The target is Mal d 1, the major allergen of apple. The site lies where a helix meets neighbouring strands and loops, and an 86-residue minibinder faces it with its first helix. Every structure and every effect on binding described here is inferred by computation, and none has been observed experimentally.

Target sequence: MGVFTRTDEYTSPIPPDRLFKALVLDAHILIPELMPEAVKSIDTLEGSQLKSVINRVDEVDEENFVYAYTLVEGEPLVVEKLEYITYKAKFEAASDGGSKNRLVSNYYTKGDIVLKEEEIKAGREKALGMYRVVETYLLQNPDAYA

Starting binder: GEDEDEDEDEEERRRLFRRYLLQLYSARLASKIKALDPNSPEGRVRIKKAKKIRAKIQKQLELTEEEEDEEEDEELIRQAEDFFRQ

Folding the sequences together gives this model.
């Protein structure tokens, strides 16, 4: 079993508490509303979101804006090539009133499989897209999650 | 079957989502217990309530799939939501 680690860093004008509430605590309600074509609803999900169900919530720290979780099954890449994927997100205040956000992803491979960058690229781009959709919503709705 | 496979997939997706919410609320309750003031009467009351709800959720999460009860999952989720709503 090998491990492949990727780190994604994002900045935002939105402070970390608003991002954490929207992206972590309320994501299961908010994301389906903002992206109905990509995700119908949590109750009737089909497609990529359905198979990426979080299997384990490892940590939620609402004071320090840390969220960690593990995908063990339900994702085609996990079923075919990975034992599991771990994620850890941290949202930090930036000096300009916004936030600096980091996501560390660990892909644990089955046997001696070697992951290719293109195999994880689409998922990482989708995650960034969801992040920016939520960010745009928060910019347009200053009272949301305030 | 034909359409039966889609219904079973949807039922499984809803089950997994309820289990995700139980885990999320268990972790949130643990964080809240650490944040509440144990030296105030109000803090002690909320800590006791949070611990009681979390213990029920943890017990529910330990069940096998055959032992799971959708109505109990939804009730515990509602109790946790009410706790955070006040």
């Amino acid at each position: 079993m090998g491990v492949f680690t990727r780190t994604d860093e994002y900045t935002s004008p939105i402070p970390p508490d608003r991002l954490f509430k929207a992206l972590v605590l309320d994501a299961h309600i908010l994301i389906p509303e903002l992206m109905p074509e990509a995700v119908k609803s949590i109750d009737t999900l089909e497609g990529s979101q359905l198979k990426s169900v979080i299997n384990r919530v490892d940590e939620v720290d609402e004071e320090n804006f840390v969220y960690a979780y593990t995908l063990v099954e339900g994702e085609p890449l996990v079923v075919e090539k990975l034992e599991y994927i771990t994620y850890k997100a941290k949202f930090e205040a930036a000096s300009d009133g916004g936030s600096k956000n980091r996501l560390v992803s660990n892909y644990y491979t089955k046997g001696d499989i070697v992951l290719k960058e293109e195999e994880i690229k689409a998922g990482r781009e989708k995650a960034l897209g969801m992040y920016r959709v939520v960010e745009t919503y928060l910019l347009q709705n200053p009272d949301a999650y305030a | 079957g034909e359409d039966e496979d889609e219904d079973e997939d949807e039922e499984e997706r809803r089950r997994l989502f309820r289990r995700y919410l139980l885990q999320l609320y268990s972790a949130r309750l643990a964080s809240k217990i650490k944040a509440l003031d144990p030296n105030s009467p109000e803090g002690r009351v909320r800590i006791k309530k949070a611990k009681k709800i979390r213990a029920k959720i943890q017990k529910q999460l330990e069940l096998t799939e055959e032992e799971e009860d959708e109505e109990e999952d939804e009730e515990l989720i509602r109790q946790a939501e009410d706790f955070f709503r006040q």

Each round makes replacements in the binder and compares the result with the parent sequence, the best design up to that point.

## Round 1: position 17

What does F17→V do? It is predicted to boost binding. The binder's F17 rests against target H28, whereas the smaller valine makes no lasting contact. New contacts appear further along the helix: binder L24 meets target V60, A27 meets target E59, and K32 forms a salt bridge with target E63. Removing the ring may let the helix settle more favorably. F17→V is carried forward in the parent sequence.

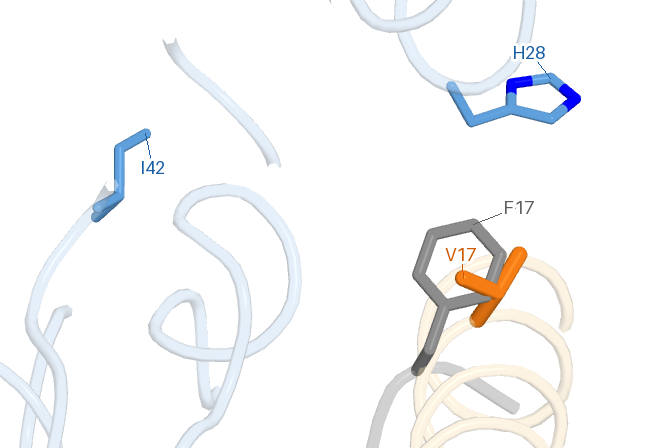
F17→V near target H28 and I42, with the old side chain in gray, the new one in orange and target residues in blue. In every panel, a dashed line is a polar contact in that particular model; a bond that most other predictions lack is treated as absent in the text.

## Round 2: position 16

How does L16→F fare? Predicted affinity is about the same. Leucine touches target S52, and phenylalanine lies against L50 and K51 in the same loop. The ring seems to trade one loop contact for others of similar value, and the parent sequence stays.

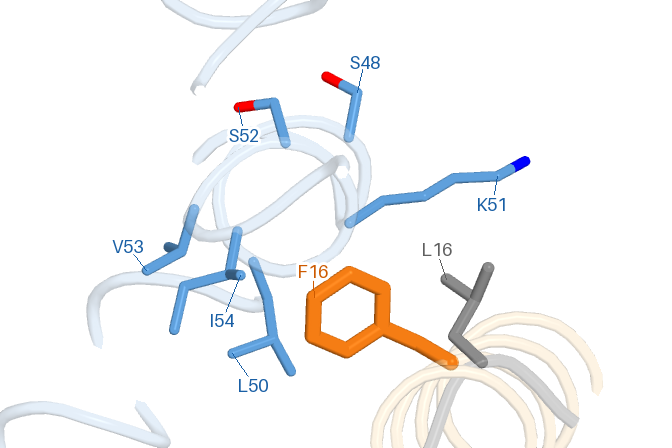
L16→F beside target L50, K51 and S52.

## Round 3: positions 1, 16 and 79

What follows from G1→D/L16→R/Q79→E? The prediction hardly moves. Binder positions 1 and 79 have no regular partner on the target before or after, and R16 touches target S52 just as leucine does. These added charges leave the contacts much as they were, and none is kept.

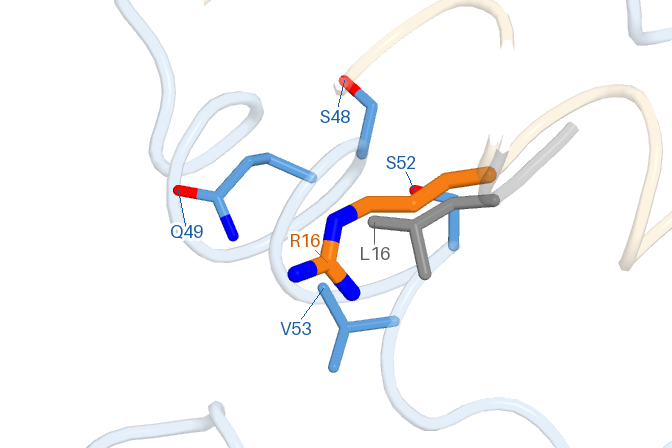
L16→R near target S48, Q49, S52 and V53.

## Round 4: positions 16, 20 and 24

How does L16→T/Y20→F/L24→G compare? It is predicted to bind far worse, and the binder can no longer be placed reliably. In the parent sequence, L16 touches target S52, Y20 lies against target V57 and hydrogen-bonds to Y67, and L24 meets target V60. Phenylalanine lacks tyrosine's hydroxyl, while glycine removes a nonpolar side chain and tends to destabilize helices. Either could matter, but their effects cannot be separated here.

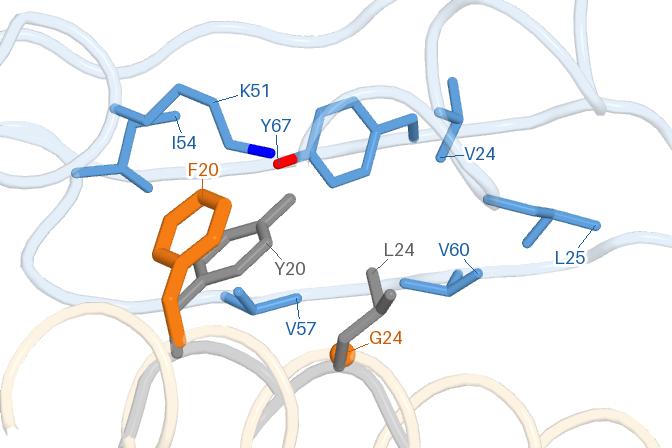
Y20→F and L24→G laid onto the parent's pose, near target V57, V60 and Y67.

## Round 5: position 20

What is the effect of Y20→I? Predicted affinity falls steeply. Binder Y20 offers a ring to target V57 and a hydrogen bond to Y67, and isoleucine keeps neither contact. Binder L24 also shifts from target V60 to V57. Nonpolar character alone seems insufficient at position 20, which probably needs tyrosine's reach, its hydroxyl or both.

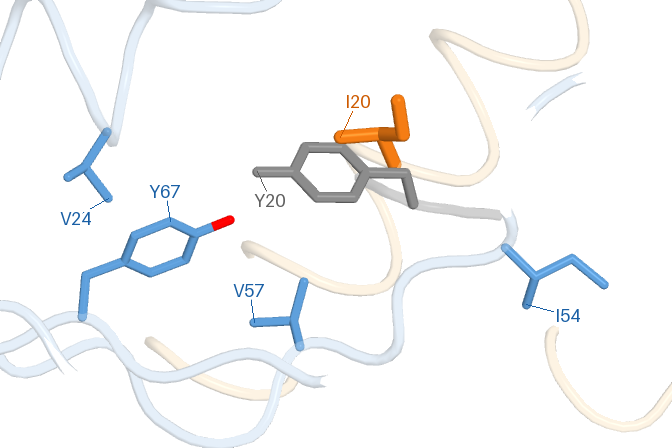
Y20→I among target V24, I54, V57 and Y67.

## Round 6: positions 21, 27 and 32

Where does L21→E/A27→F/K32→M land? It comes out far behind in the prediction. Binder E21 adds a hydrogen bond to target H28, and F27 spreads from target E59 and V60 onto V57 and D58. However, uncharged M32 loses the salt bridge to target E63, Q23 loses its hydrogen bond to the target N55 backbone, and L24 and R28 leave target V60. The new contacts seem to come at the expense of more useful ones, though no single replacement can be blamed.

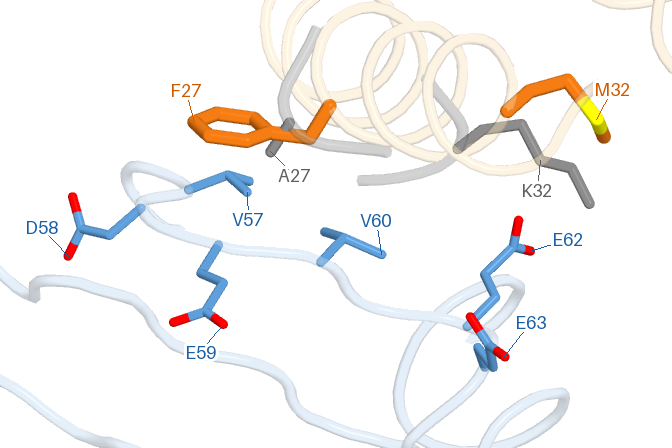
A27→F and K32→M along target V57 to V60, E62 and E63.

## Round 7: positions 16, 21 and 31

What happens with L16→V/L21→R/S31→N? The predicted effect is negative. Binder V16 and R21 keep their predecessors' partners, target S52 and H28. N31 touches target V60 and D61 but lacks serine's hydrogen bond to D61, and binder K32 loses its salt bridge to target E63. These polar losses are a plausible cause, although the replacements are not tested separately.

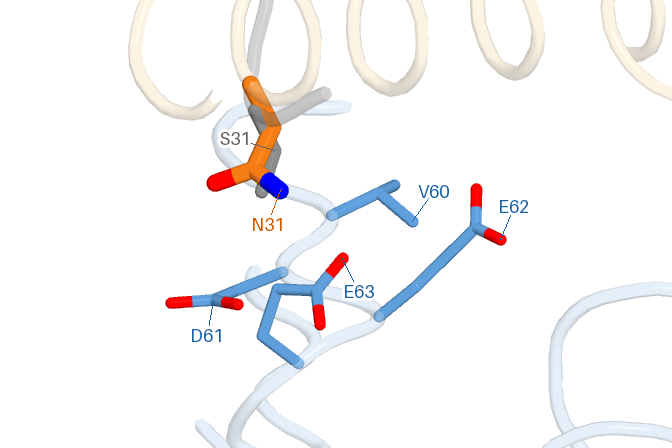
S31→N beside target V60, D61, E62 and E63.

## Round 8: position 27

How does A27→R change things? It is predicted to diminish binding. Binder A27 sits against target E59 and V60. Arginine keeps V60 and hydrogen-bonds to the backbone of V57 and D58, but the E59 contact goes, as does the salt bridge from binder K32 to target E63. A small residue may let the helix lie against this strand more comfortably, a reading also consistent with F27 in round 6.

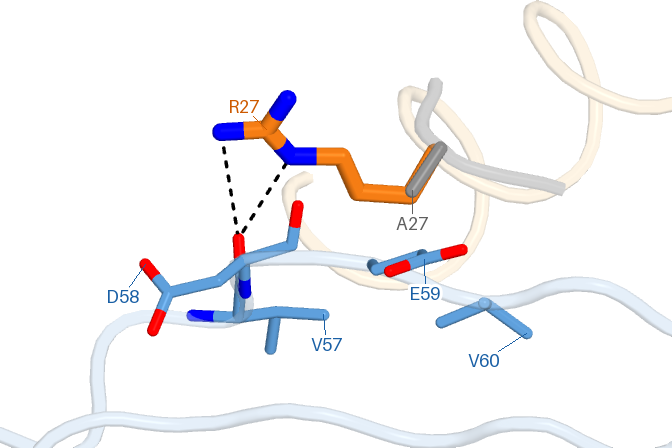
A27→R against target V57, D58, E59 and V60.

## Round 9: position 32

What comes of K32→R? Predicted binding is essentially unchanged. The binder's lysine pairs with target E63, and arginine pairs with neighbouring E62. Either positive side chain can apparently find a partner on this acidic loop. The parent sequence retains lysine.

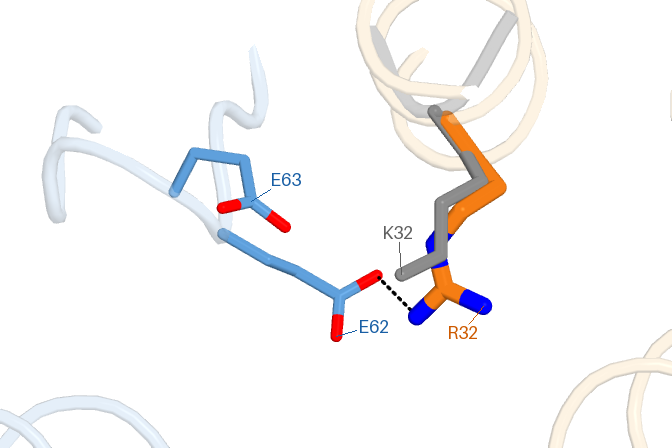
K32→R near target E62 and E63.

## Round 10: position 31

How does S31→V turn out? The predicted effect is strongly negative. Valine still touches target D61, but it has no hydroxyl to make serine's hydrogen bond. Binder Q23 also loses its bond to the target N55 backbone. Taken with N31 in round 7, this suggests that the spot suits a small hydrogen-bond donor, with both size and polarity counting.

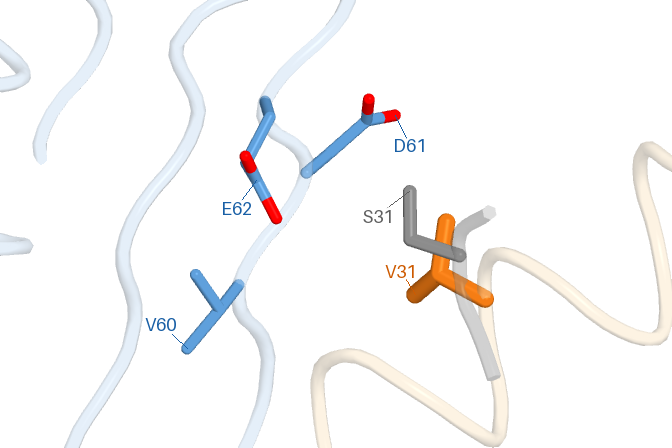
S31→V next to target V60, D61 and E62.

## Round 11: positions 16, 20 and 84

What does L16→F/Y20→D/F84→L bring? The variant is predicted to bind much worse. Binder F16 touches target K51 and S52, and L84 gives up only a glancing contact with target E62. D20 just grazes target N55, losing tyrosine's contacts with V57 and Y67, while binder A27 and K32 let go of target E59 and E63. Since L16→F alone is neutral and Y20→I alone is costly, the short, charged aspartate is the likeliest cause.

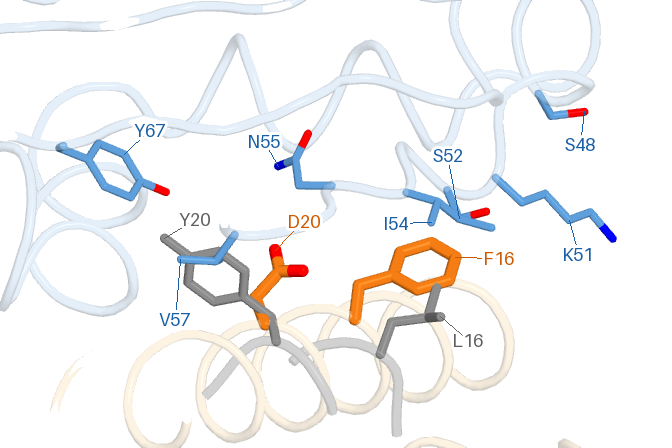
Y20→D and L16→F near target K51, S52, N55, V57 and Y67.

## Round 12: position 23

What is the result of Q23→R? Predicted affinity falls. Both binder side chains touch target V57, but only glutamine hydrogen-bonds to the backbone of N55 and V57. Its amide can both donate and accept, which suits an exposed strand edge, whereas arginine's longer side chain only donates. A new contact between binder Y20 and target H28 does not appear to compensate.

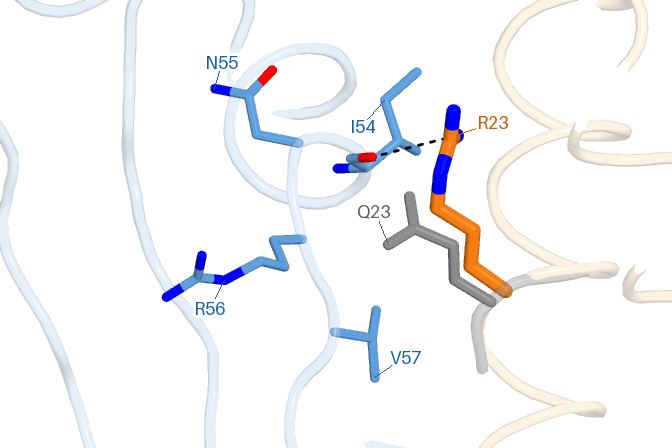
Q23→R along target I54, N55, R56 and V57.

## Round 13: position 28

How does R28→M perform? Predicted affinity drops sharply. The binder's arginine lays its stem against target L25 and V60 and ends in a salt bridge with E62. Methionine preserves the nonpolar contacts but loses E62. With no changes seen elsewhere, the charge pair is probably a major part of this position's contribution.

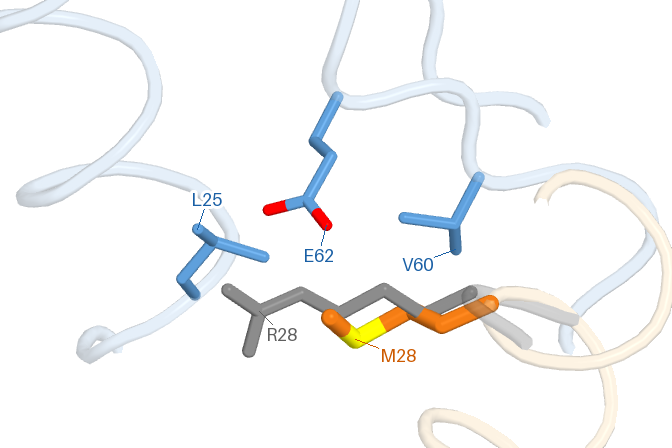
R28→M among target L25, V60 and E62.

## Round 14: positions 21, 24 and 35

How does L21→I/L24→P/A35→L rank? It finishes well behind in the prediction, by a large margin, and the pose shifts. Binder I21 still meets target H28, P24 touches target V57 instead of V60, and L35 reaches target D61 as well as E63. Despite some fresh contacts elsewhere, binder Y20 loses target V57 and Y67, and Q23 loses its bond to the N55 backbone. Proline interrupts a helix's backbone hydrogen bonding, making it the natural suspect, though it is not isolated.

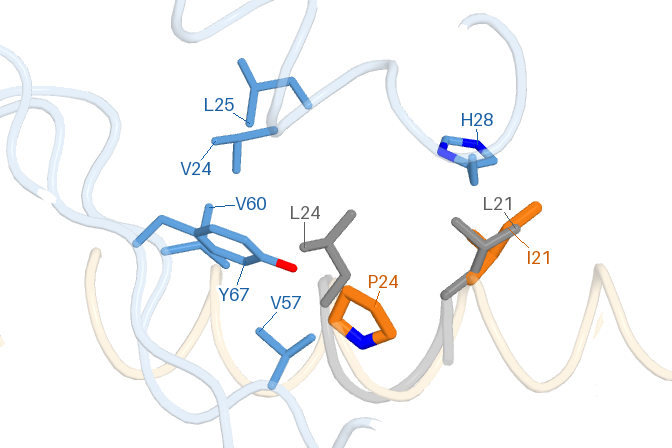
L24→P and L21→I near target V24, L25, H28, V57 and V60.

## Round 15: position 16

What difference does L16→M make? There is almost none in predicted affinity. Like phenylalanine in round 2, the binder's methionine exchanges target S52 for L50 and K51. This loop seems to accommodate several side chains about equally, and the parent sequence stands.

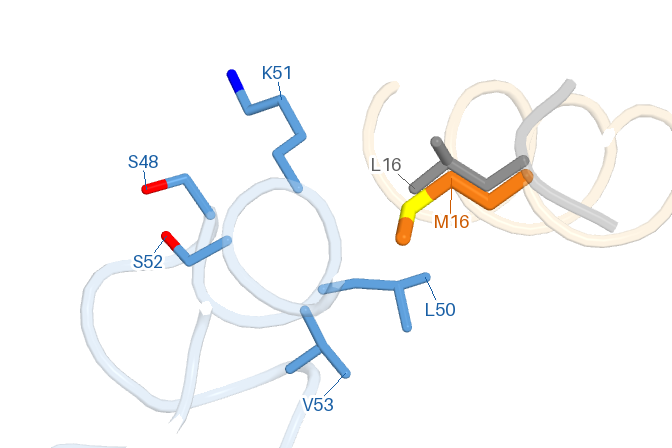
L16→M beside target L50, K51 and S52.

## Round 16: positions 16, 20 and 28

What does L16→A/Y20→Q/R28→Y yield? It is predicted to diminish binding greatly, and no dependable pose emerges. The binder gives up the leucine that touches target S52, the tyrosine that engages V57 and Y67, and the arginine that pairs with E62. Rounds 5 and 13 suggest that either of the last two losses could be costly by itself.

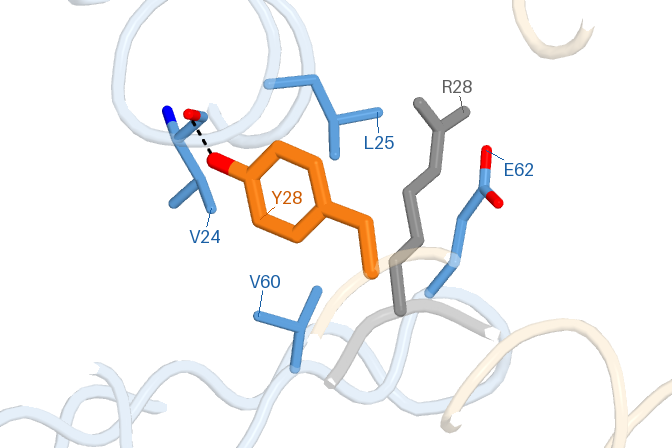
R28→Y near target V24, L25, V60 and E62.

## Round 17: positions 13, 16 and 24

What is the outcome of R13→G/L16→Y/L24→F? Predicted affinity rises. Binder position 13 holds no lasting target contact in either form. Y16 trades leucine's contact with target S52 for a hydrogen bond to the I54 backbone. Where binder L24 touches only target V60, F24 nestles among V24, L25, V57, V60 and Y67. Binder K32 gains a salt bridge to target E62, while R28 lies less closely against E62 but keeps its own.

Fuller coverage of the hydrophobic patch and the new hydrogen bond are both plausible reasons, and neither can be credited alone. All three replacements enter the parent sequence.

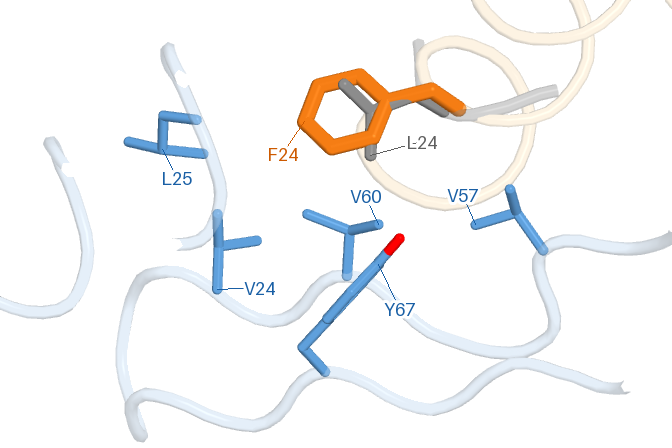
L24→F among target V24, L25, V57, V60 and Y67.

## Round 18: position 28

What does R28→D do? The predicted effect is severely negative, and the binder's placement becomes uncertain. Aspartate lacks the long stem that binder R28 lays against target L25 and V60, and it would bring a negative charge near target E62. Lost packing and charge repulsion probably add together, in keeping with the cost of losing the positive charge in round 13.

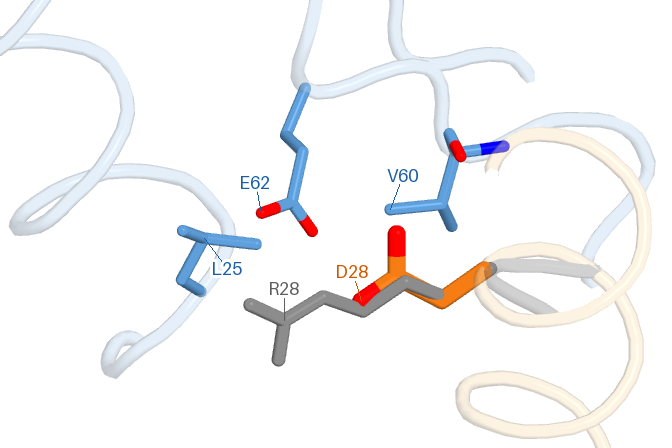
R28→D laid onto the parent's pose, near target L25, V60 and E62.

## The resulting design

The best design is that of round 17, carrying R13→G/L16→Y/F17→V/L24→F relative to the start. It is predicted to bind far better than the starting binder, and its interface is modelled with confidence.

Final binder: GEDEDEDEDEEEGRRYVRRYLLQFYSARLASKIKALDPNSPEGRVRIKKAKKIRAKIQKQLELTEEEEDEEEDEELIRQAEDFFRQ

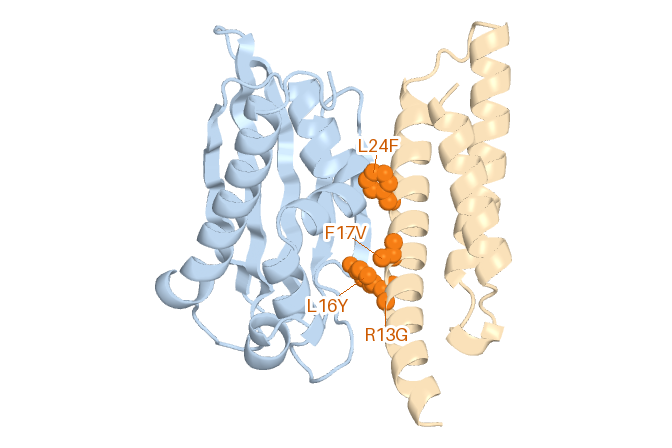
The final complex, with the target in pale blue, the binder in pale orange and side chains that differ from the start as orange spheres.

## What Mal d 1 wants from a binder

The predictions favor an unbroken helix that covers the target's hydrophobic patch and makes polar contacts around it. At the centre, they favor binder Y20 against target I54 and V57, with a hydrogen bond to Y67. Binder F24 fills the neighbouring patch, although its benefit is seen only alongside Y16 and G13.

Along the target's strand and acidic loop, the favored binder residues are glutamine at 23 for the N55 and V57 backbone, a small alanine at 27, and serine at 31 to hydrogen-bond near V60 and D61. Arginine at 28 supplies both a nonpolar stem and a charge for target E62, and lysine or arginine serves at 32. Position 16 is tolerant, and valine is preferred to phenylalanine at 17.

The predictions argue against giving up Y20 or Q23, adding bulk at 27 or 31, and making position 28 neutral or acidic. Glycine and proline at 24 are also doubtful choices, though both appear only in combinations. Extra contacts are not expected to help when they displace the hydrogen bonds and salt bridges already in place.